# Designing a minibinder against a RusA family endodeoxyribonuclease

The target is a RusA family crossover junction endodeoxyribonuclease from Caulobacteraceae.

Target sequence: MTTTTSKSANALSAVLPFDPVPSPRPRVAVRGKFPTVYMPTDYMDWKKAVAAYVQDAGLSAPEGLFEAPVALDLVCHVERPKTSKLLYPKPDADNYAKSVMDAFNDSGRLWKDDCQVHDLRVRKRWAEGEPGVSFTLTYET

Starting binder sequence: QSNKADKEGFGVTVSRKDGVLYIVYSFKGVPLLELVFNAKSKKEKRAYYRTVFEMYQLVKKLRKAEQ

Predicted structure:
């Protein structure tokens, strides 16, 4: 899949060429006296890969806007399992949004913290071509 | 997507086509290694994500070593 980036003074559009993964429920394990909260390894690997992609692709907040309020618009193009008869991906749309925002936090390039997101739109659908996440960030000046 | 750093040094390109996941490691735009993964295999998808991260980390280290 060829990714395309569009950039203007306060907006950035791109495609993450990875099948969307919904944010999973955290897991708990006991080690020593205290429980430890952690995320599943396969989710963590996905998140790391996406964050590294963002960094390598040179996707970053416009100069001076790293800490600005930002609007995030997401379209999750999910790979359809062979056996699914559903008209839409089953995992909740907000869990897909959370996974992308977590990866963007880890990238360290698009914002300082996802608390800057004052406007969030997320849509999920079966991919018609290659799976991925299309997004637009719009920074307030 | 490749940038100026990839053209002048080590780079990684990720792509997917027809159920196959690709990672291409390159130097000055010349492919040195191509890794392929079956997108329909859960095990291979997990390995793909881990390998993507590792290849990007390697490229960052190699780019620093060239400075």
């Amino acid at each position: 899949m060829t990714t395309t980036t569009s950039k203007s003074a306060n907006a950035l559009s791109a495609v993450l060429p990875f099948d969307p993964v919904p944010s999973p429920r955290p897991r708990v394990a006991v080690r020593g006296k205290f429980p430890t909260v952690y995320m599943p390894t396969d989710y963590m690997d996905w998140k790391k890969a996406v964050a590294a992609y963002v960094q390598d692709a040179g996707l970053s907040a416009p100069e001076g806007l790293f800490e600005a309020p930002v609007a995030l618009d997401l379209v999750c193009h999910v790979e359809r399992p062979k056996t699914s008869k559903l008209l839409y991906p089953k995992p909740d749309a907000d869990n897909y949004a959370k996974s992308v925002m977590d990866a963007f936090n880890d990238s360290g390039r698009l914002w300082k913290d996802d608390c800057q997101v004052h406007d969030l739109r997320v849509r999920k659908r079966w991919a018609e071509g290659e799976p991925g996440v299309s997004f637009t960030l719009t920074y307030e000046t | 997507q490749s940038n100026k750093a990839d053209k002048e040094g080590f780079g990684v390109t990720v792509s997917r086509k027809d159920g196959v996941l690709y990672i291409v490691y390159s130097f000055k735009g010349v492919p040195l290694l191509e890794l392929v993964f079956n997108a329909k295999s859960k095990k291979e998808k997990r390995a793909y994500y881990r390998t993507v991260f590792e290849m990007y980390q390697l490229v960052k280290k190699l780019r620093k070593a060239e400075q």

Every structure here, and every gain, loss or lack of change, is computed rather than measured.

## Variant 1

Q: What happens when the binder's glutamine 1 goes to threonine, lysine 60 to arginine and arginine 63 to lysine?

A: The modelled interaction gets much weaker. In the parent sequence, loop residue Gln1 and helix 2 residue Lys60 only graze the target, while Arg63 forms a salt bridge with target Asp56. The variant cannot be placed reliably, and no single substitution can be blamed.

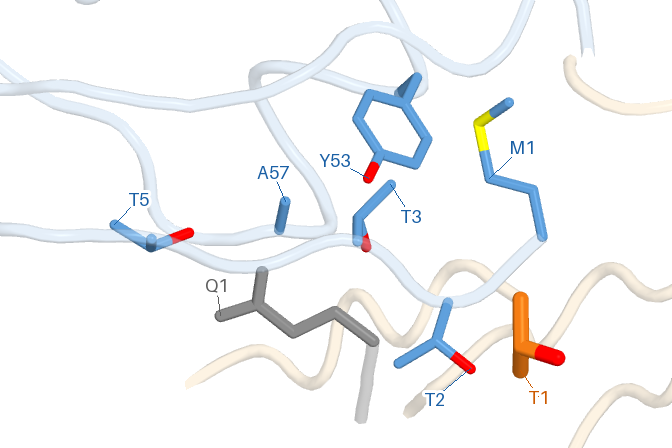
Glutamine 1 to threonine, overlaid on the parent's pose near target Thr3, Thr5, Tyr53 and Ala57, with the old side chain gray, the new one orange and target residues blue. Only one of the repeated predictions is pictured each time, with dashes for its possible hydrogen bonds; some don't hold up in repeat predictions, and the text doesn't count them.

## Variant 2

Q: What does asparagine 3 to alanine do in the binder's opening loop?

A: It greatly weakens the modelled interaction. Asn3 hydrogen-bonds to the backbone of target Asp56, which alanine's methyl group cannot do. That loss may matter, but without a dependable pose the explanation is tentative.

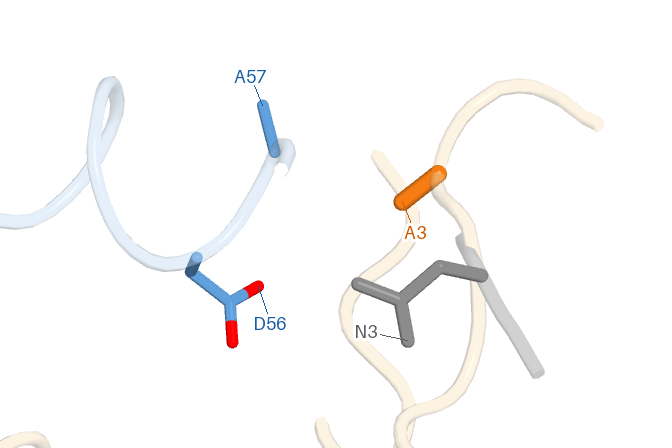
Asparagine 3 to alanine, overlaid on the parent's pose beside target Asp56 and Ala57.

## Variant 3

Q: How does glutamate 66 to leucine, at the end of helix 2, fare?

A: The modelled interaction is essentially unchanged, and the parent sequence stays. Neither side chain engages the target consistently. Elsewhere, binder Arg16 gains a salt bridge to target Asp19 without evident benefit.

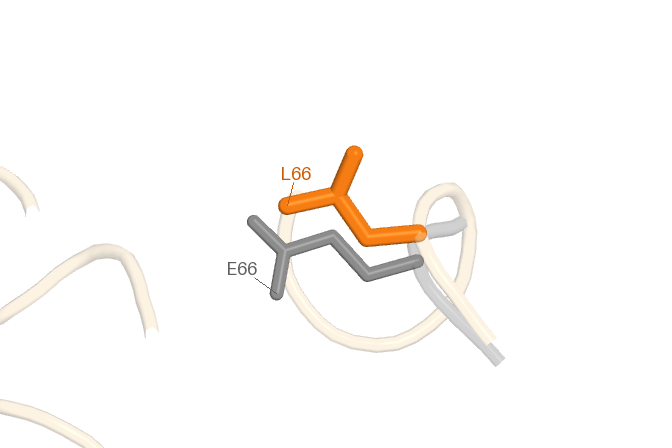
Glutamate 66 to leucine, with no target residue near enough to draw.

## Variant 4

Q: What comes of combining glutamate 34 to lysine, tyrosine 56 to phenylalanine and glutamate 66 to leucine?

A: The modelled interaction gets stronger, and all three enter the parent sequence. On helix 2, Phe56 lies against target Ala52, Tyr53 and Asp56 as tyrosine did, so the hydroxyl seems dispensable. Lys34, on strand 3, and Leu66 hold no lasting contact, while binder Arg16 and Lys45 gain contacts with target Asp19. Shedding negative charge may suit this acidic site, but the credit cannot be assigned.

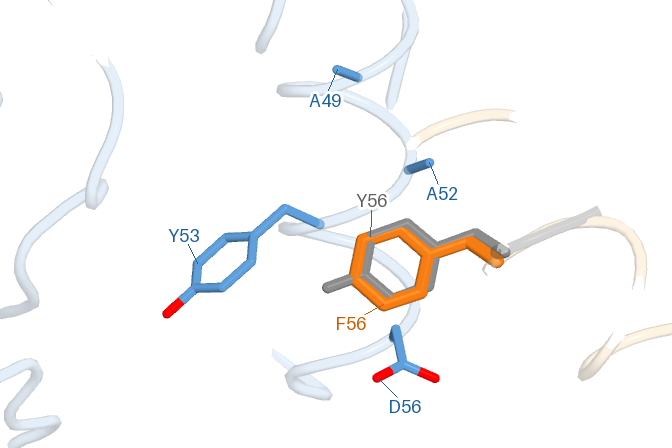
Tyrosine 56 to phenylalanine among target Ala49, Ala52, Tyr53 and Asp56.

## Variant 5

Q: What is the effect of tyrosine 48 to glutamate in helix 2?

A: A much weaker modelled interaction results. Tyr48 rests against target Phe18, and glutamate gives up that contact, probably because a carboxylate is a poor partner for a nonpolar ring. Binder Arg16 also loses its hold on target Asp19, Glu130 and Pro131.

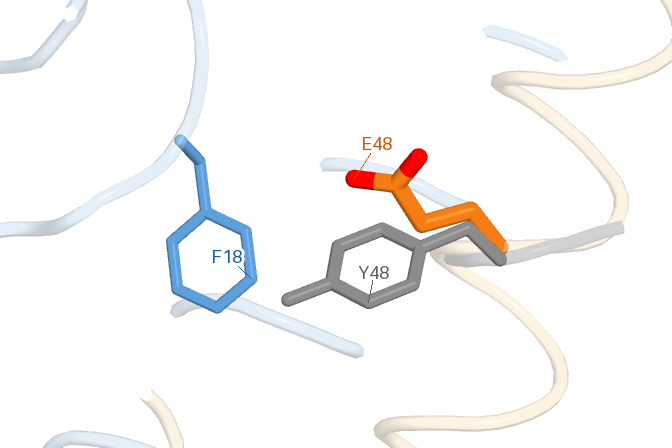
Tyrosine 48 to glutamate beside target Phe18.

## Variant 6

Q: How does the design respond to phenylalanine 53 to leucine in helix 2?

A: Its modelled interaction weakens sharply. Both residues touch target Lys48, but leucine may cover the lysine's hydrocarbon stem less well than a broad ring does. Binder Lys45 also stops nestling against target Asp19.

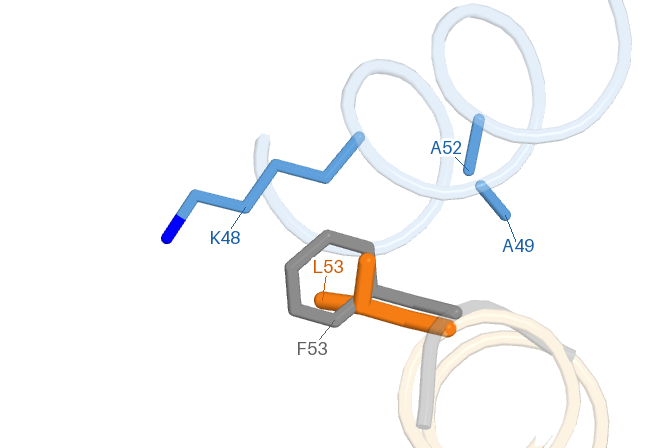
Phenylalanine 53 to leucine near target Lys48, Ala49 and Ala52.

## Variant 7

Q: What follows from arginine 16 to lysine on strand 1?

A: The modelled interaction holds about level, so the parent keeps arginine. Arg16 forms salt bridges with target Asp19 and Glu130; lysine pairs with Asp19 and Glu79 instead, and both touch Pro131. These acidic target loops appear to accept either positive side chain.

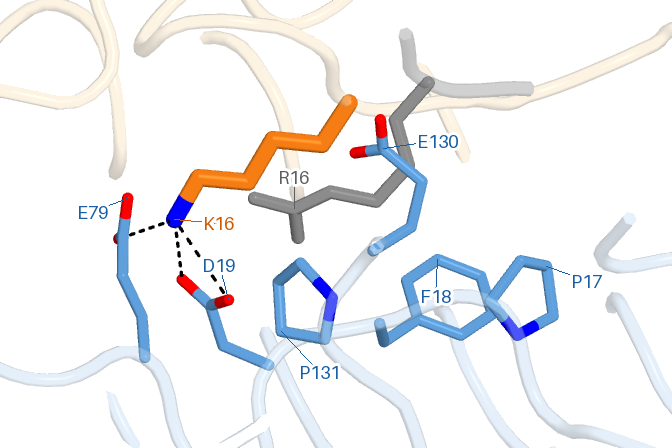
Arginine 16 to lysine near target Asp19, Glu79, Glu130 and Pro131.

## Variant 8

Q: What does phenylalanine 53 to methionine do?

A: It makes the modelled interaction far weaker. Methionine still meets target Lys48, so the contacts alone do not explain the drop. Together with the leucine result, it suggests that a flat ring matters here beyond simple hydrophobicity.

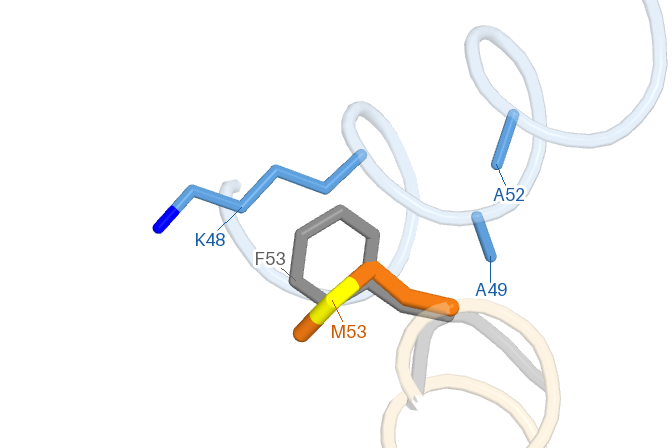
Phenylalanine 53 to methionine near target Lys48, Ala49 and Ala52.

## Variant 9

Q: How does tyrosine 48 to leucine fare?

A: The modelled interaction is much weaker. No trustworthy pose emerges, so leucine's contacts are unknown. Since neither glutamate nor leucine can stand in for Tyr48, its aromatic contact with target Phe18 may be what counts.

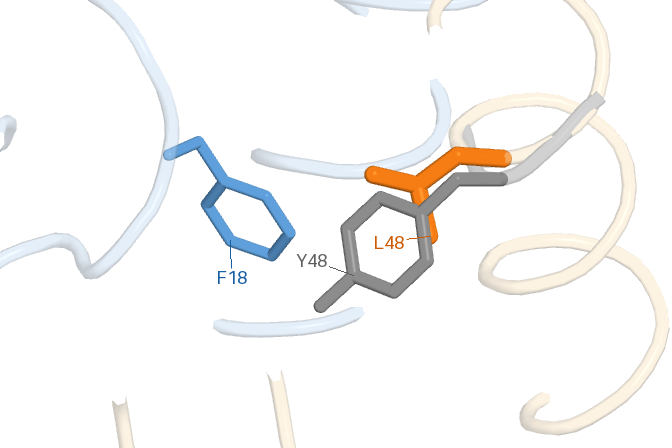
Tyrosine 48 to leucine beside target Phe18.

## Variant 10

Q: What is the effect of arginine 16 to threonine?

A: The modelled interaction gets weaker. Short, uncharged threonine only brushes target Pro17, Glu130 and Pro131, and the loss of arginine's salt bridges is a likely cause. The backbone hydrogen bond from binder Asp18 to target Glu130 also goes, although the lysine variant loses it without penalty.

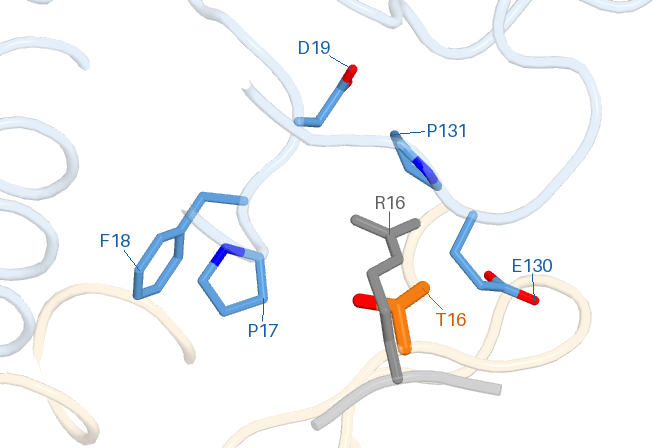
Arginine 16 to threonine near target Pro17, Asp19, Glu130 and Pro131.

## Variant 11

Q: What happens with arginine 16 to leucine, aspartate 18 to glutamate and phenylalanine 53 to tyrosine?

A: Together they weaken the modelled interaction. Leu16 still touches target Pro131 but cannot form salt bridges, binder loop residue 18 lets go of target Glu130, and the new Tyr53 stays against target Lys48. Losing the charge at position 16 is a plausible cause, though it is not isolated here.

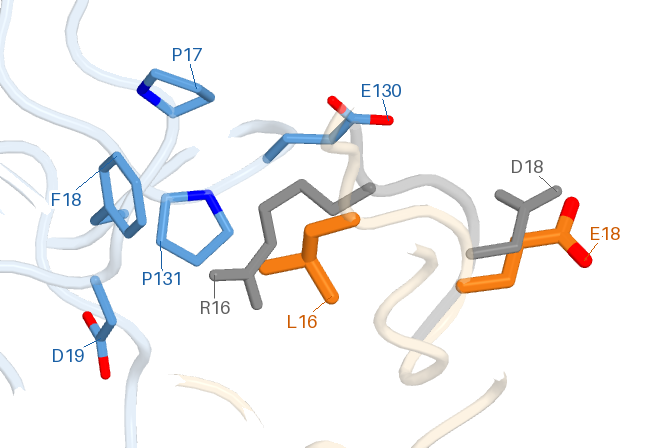
Arginine 16 to leucine and aspartate 18 to glutamate near target Asp19, Glu130 and Pro131.

## Variant 12

Q: What follows from tyrosine 49 to phenylalanine in helix 2?

A: Little changes in the modelled interaction, and tyrosine stays in the parent. Either ring sits among target Phe18, Asp45, Trp46 and Ala49. The hydrogen bond to the backbone of target Asp19 disappears, suggesting that the ring does most of the work.

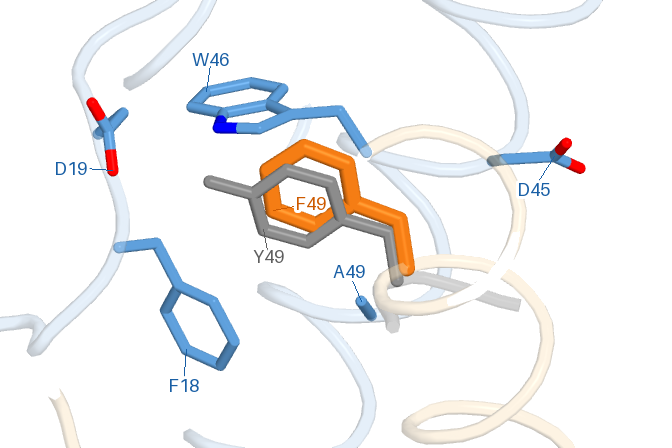
Tyrosine 49 to phenylalanine among target Phe18, Asp19, Asp45, Trp46 and Ala49.

## Variant 13

Q: How does the design respond to valine 52 to leucine in helix 2?

A: Its modelled interaction strengthens, and Leu52 joins the parent sequence. The partners remain target Phe18 and Ala49. The longer side chain probably fills the space beside these nonpolar residues more completely.

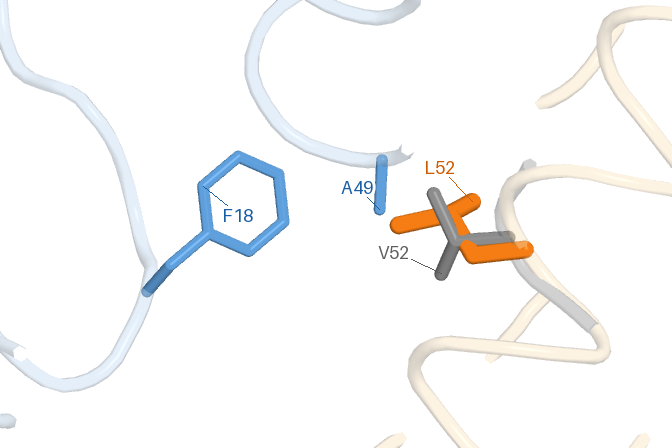
Valine 52 to leucine beside target Phe18 and Ala49.

## Variant 14

Q: What comes of arginine 46 to lysine, tyrosine 49 to histidine and lysine 60 to leucine, all in helix 2?

A: The modelled interaction becomes far weaker. Lys46 keeps arginine's contact with target Asp42 and adds a salt bridge, while Leu60 loses a faint touch on target Gln55. His49 keeps the ring's neighbours but not the hydrogen bond to target Asp19. Phenylalanine manages without that bond, so histidine's smaller, more polar ring is a likelier suspect, though untested alone.

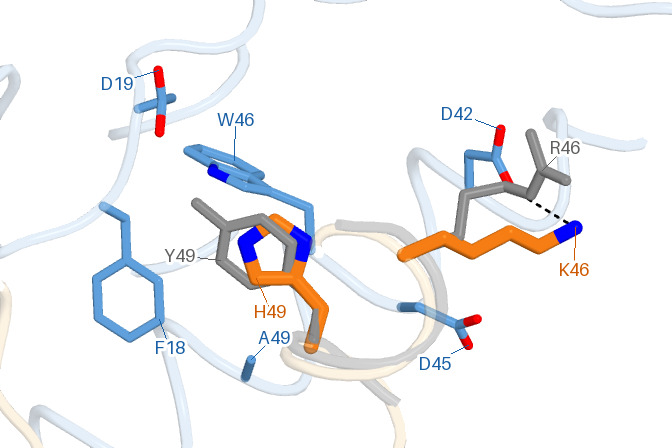
Tyrosine 49 to histidine and arginine 46 to lysine near target Phe18, Asp42, Asp45 and Trp46.

## Variant 15

Q: What do arginine 16 to lysine, lysine 17 to glutamate and arginine 46 to glutamate do together?

A: They leave the modelled interaction much weaker. Lys16 retains salt bridges to target Asp19 and Glu79, though not Glu130. Glu17 skims target Glu130 as lysine did, and Glu46 puts a negative charge beside target Asp42. Since Lys16 alone is tolerated in an earlier parent, repulsion from the new glutamates is a reasonable inference.

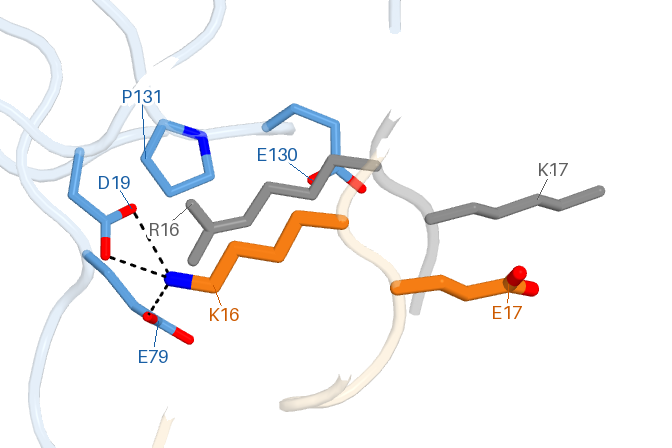
Arginine 16 to lysine and lysine 17 to glutamate near target Asp19, Glu79, Glu130 and Pro131.

## Variant 16

Q: What happens with asparagine 3 to arginine, lysine 17 to leucine and lysine 60 to glutamate?

A: The modelled interaction weakens greatly. Asn3 has no stable partner in this parent, whereas Arg3 forms a salt bridge with target Asp56. Leu17 remains at the fringe of target Glu130, and Glu60 loses the light contact with target Gln55. These contacts do not explain the decline.

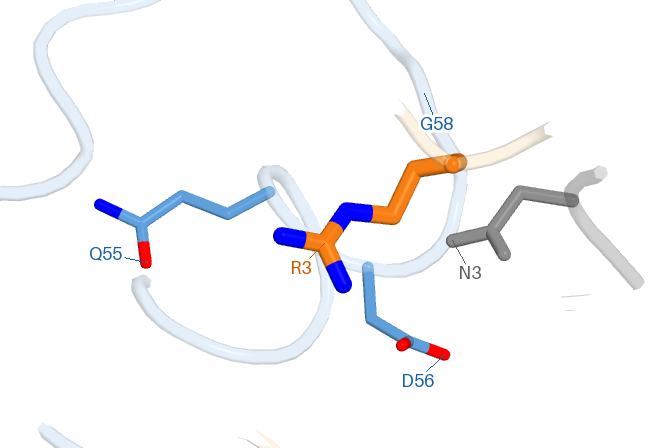
Asparagine 3 to arginine near target Gln55, Asp56 and Gly58, with the parent binder overlaid on the variant's pose.

## Variant 17

Q: What is the effect of valine 20 to lysine on strand 2?

A: The modelled interaction gets stronger, and Lys20 is carried forward. Neither residue stays in touch with the target, so direct contacts offer no explanation. Longer-range attraction to the acidic site is one possibility.

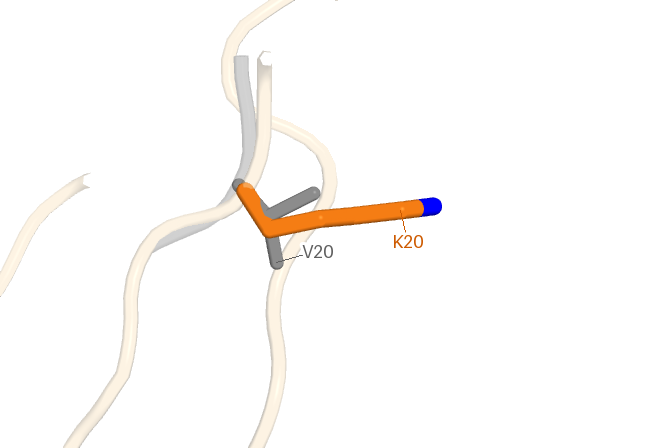
Valine 20 to lysine, with no target residue near enough to draw.

## What this target wants from a binder

Variant 17 is the best design overall, with a modelled interaction far stronger than the starting binder's. It carries valine 20 to lysine, glutamate 34 to lysine, valine 52 to leucine, tyrosine 56 to phenylalanine and glutamate 66 to leucine.

Final binder sequence: QSNKADKEGFGVTVSRKDGKLYIVYSFKGVPLLKLVFNAKSKKEKRAYYRTLFEMFQLVKKLRKALQ

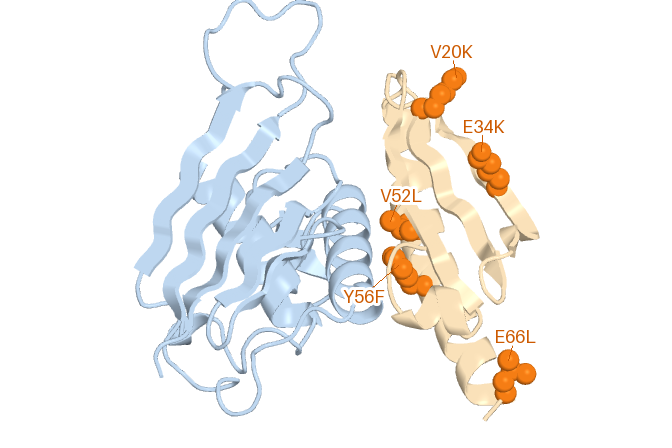
The whole final complex, with the target pale blue, the binder pale orange and side chains that differ from the start as orange spheres.

The predictions favor an aromatic, nonpolar face on binder helix 2. That means tyrosine or phenylalanine at position 49 against target Phe18 and Trp46, leucine at 52 against target Phe18 and Ala49, phenylalanine at 53 along target Lys48, and a ring at 56 against target Ala52 and Tyr53. They also favor keeping binder Tyr48, although it is not among the final model's steady contacts.

Around this core, they favor positive charge facing the target's acidic residues, most clearly arginine or lysine at binder position 16. In the final model, binder Lys40 pairs with target Glu79, binder Lys45 with target Asp19 and Glu79, and binder Arg63 with target Asp56. Binder Arg46 lies against target Asp42, and binder Asn3 hydrogen-bonds to the backbone of target Asp56.

The predictions disfavor replacing the rings at binder positions 48 and 53 with nonaromatic side chains, removing the charge at 16, and trimming Asn3 to alanine. Histidine at 49 and glutamate at 17, 46 or 60 also look unfavorable, though that evidence comes only from combined substitutions.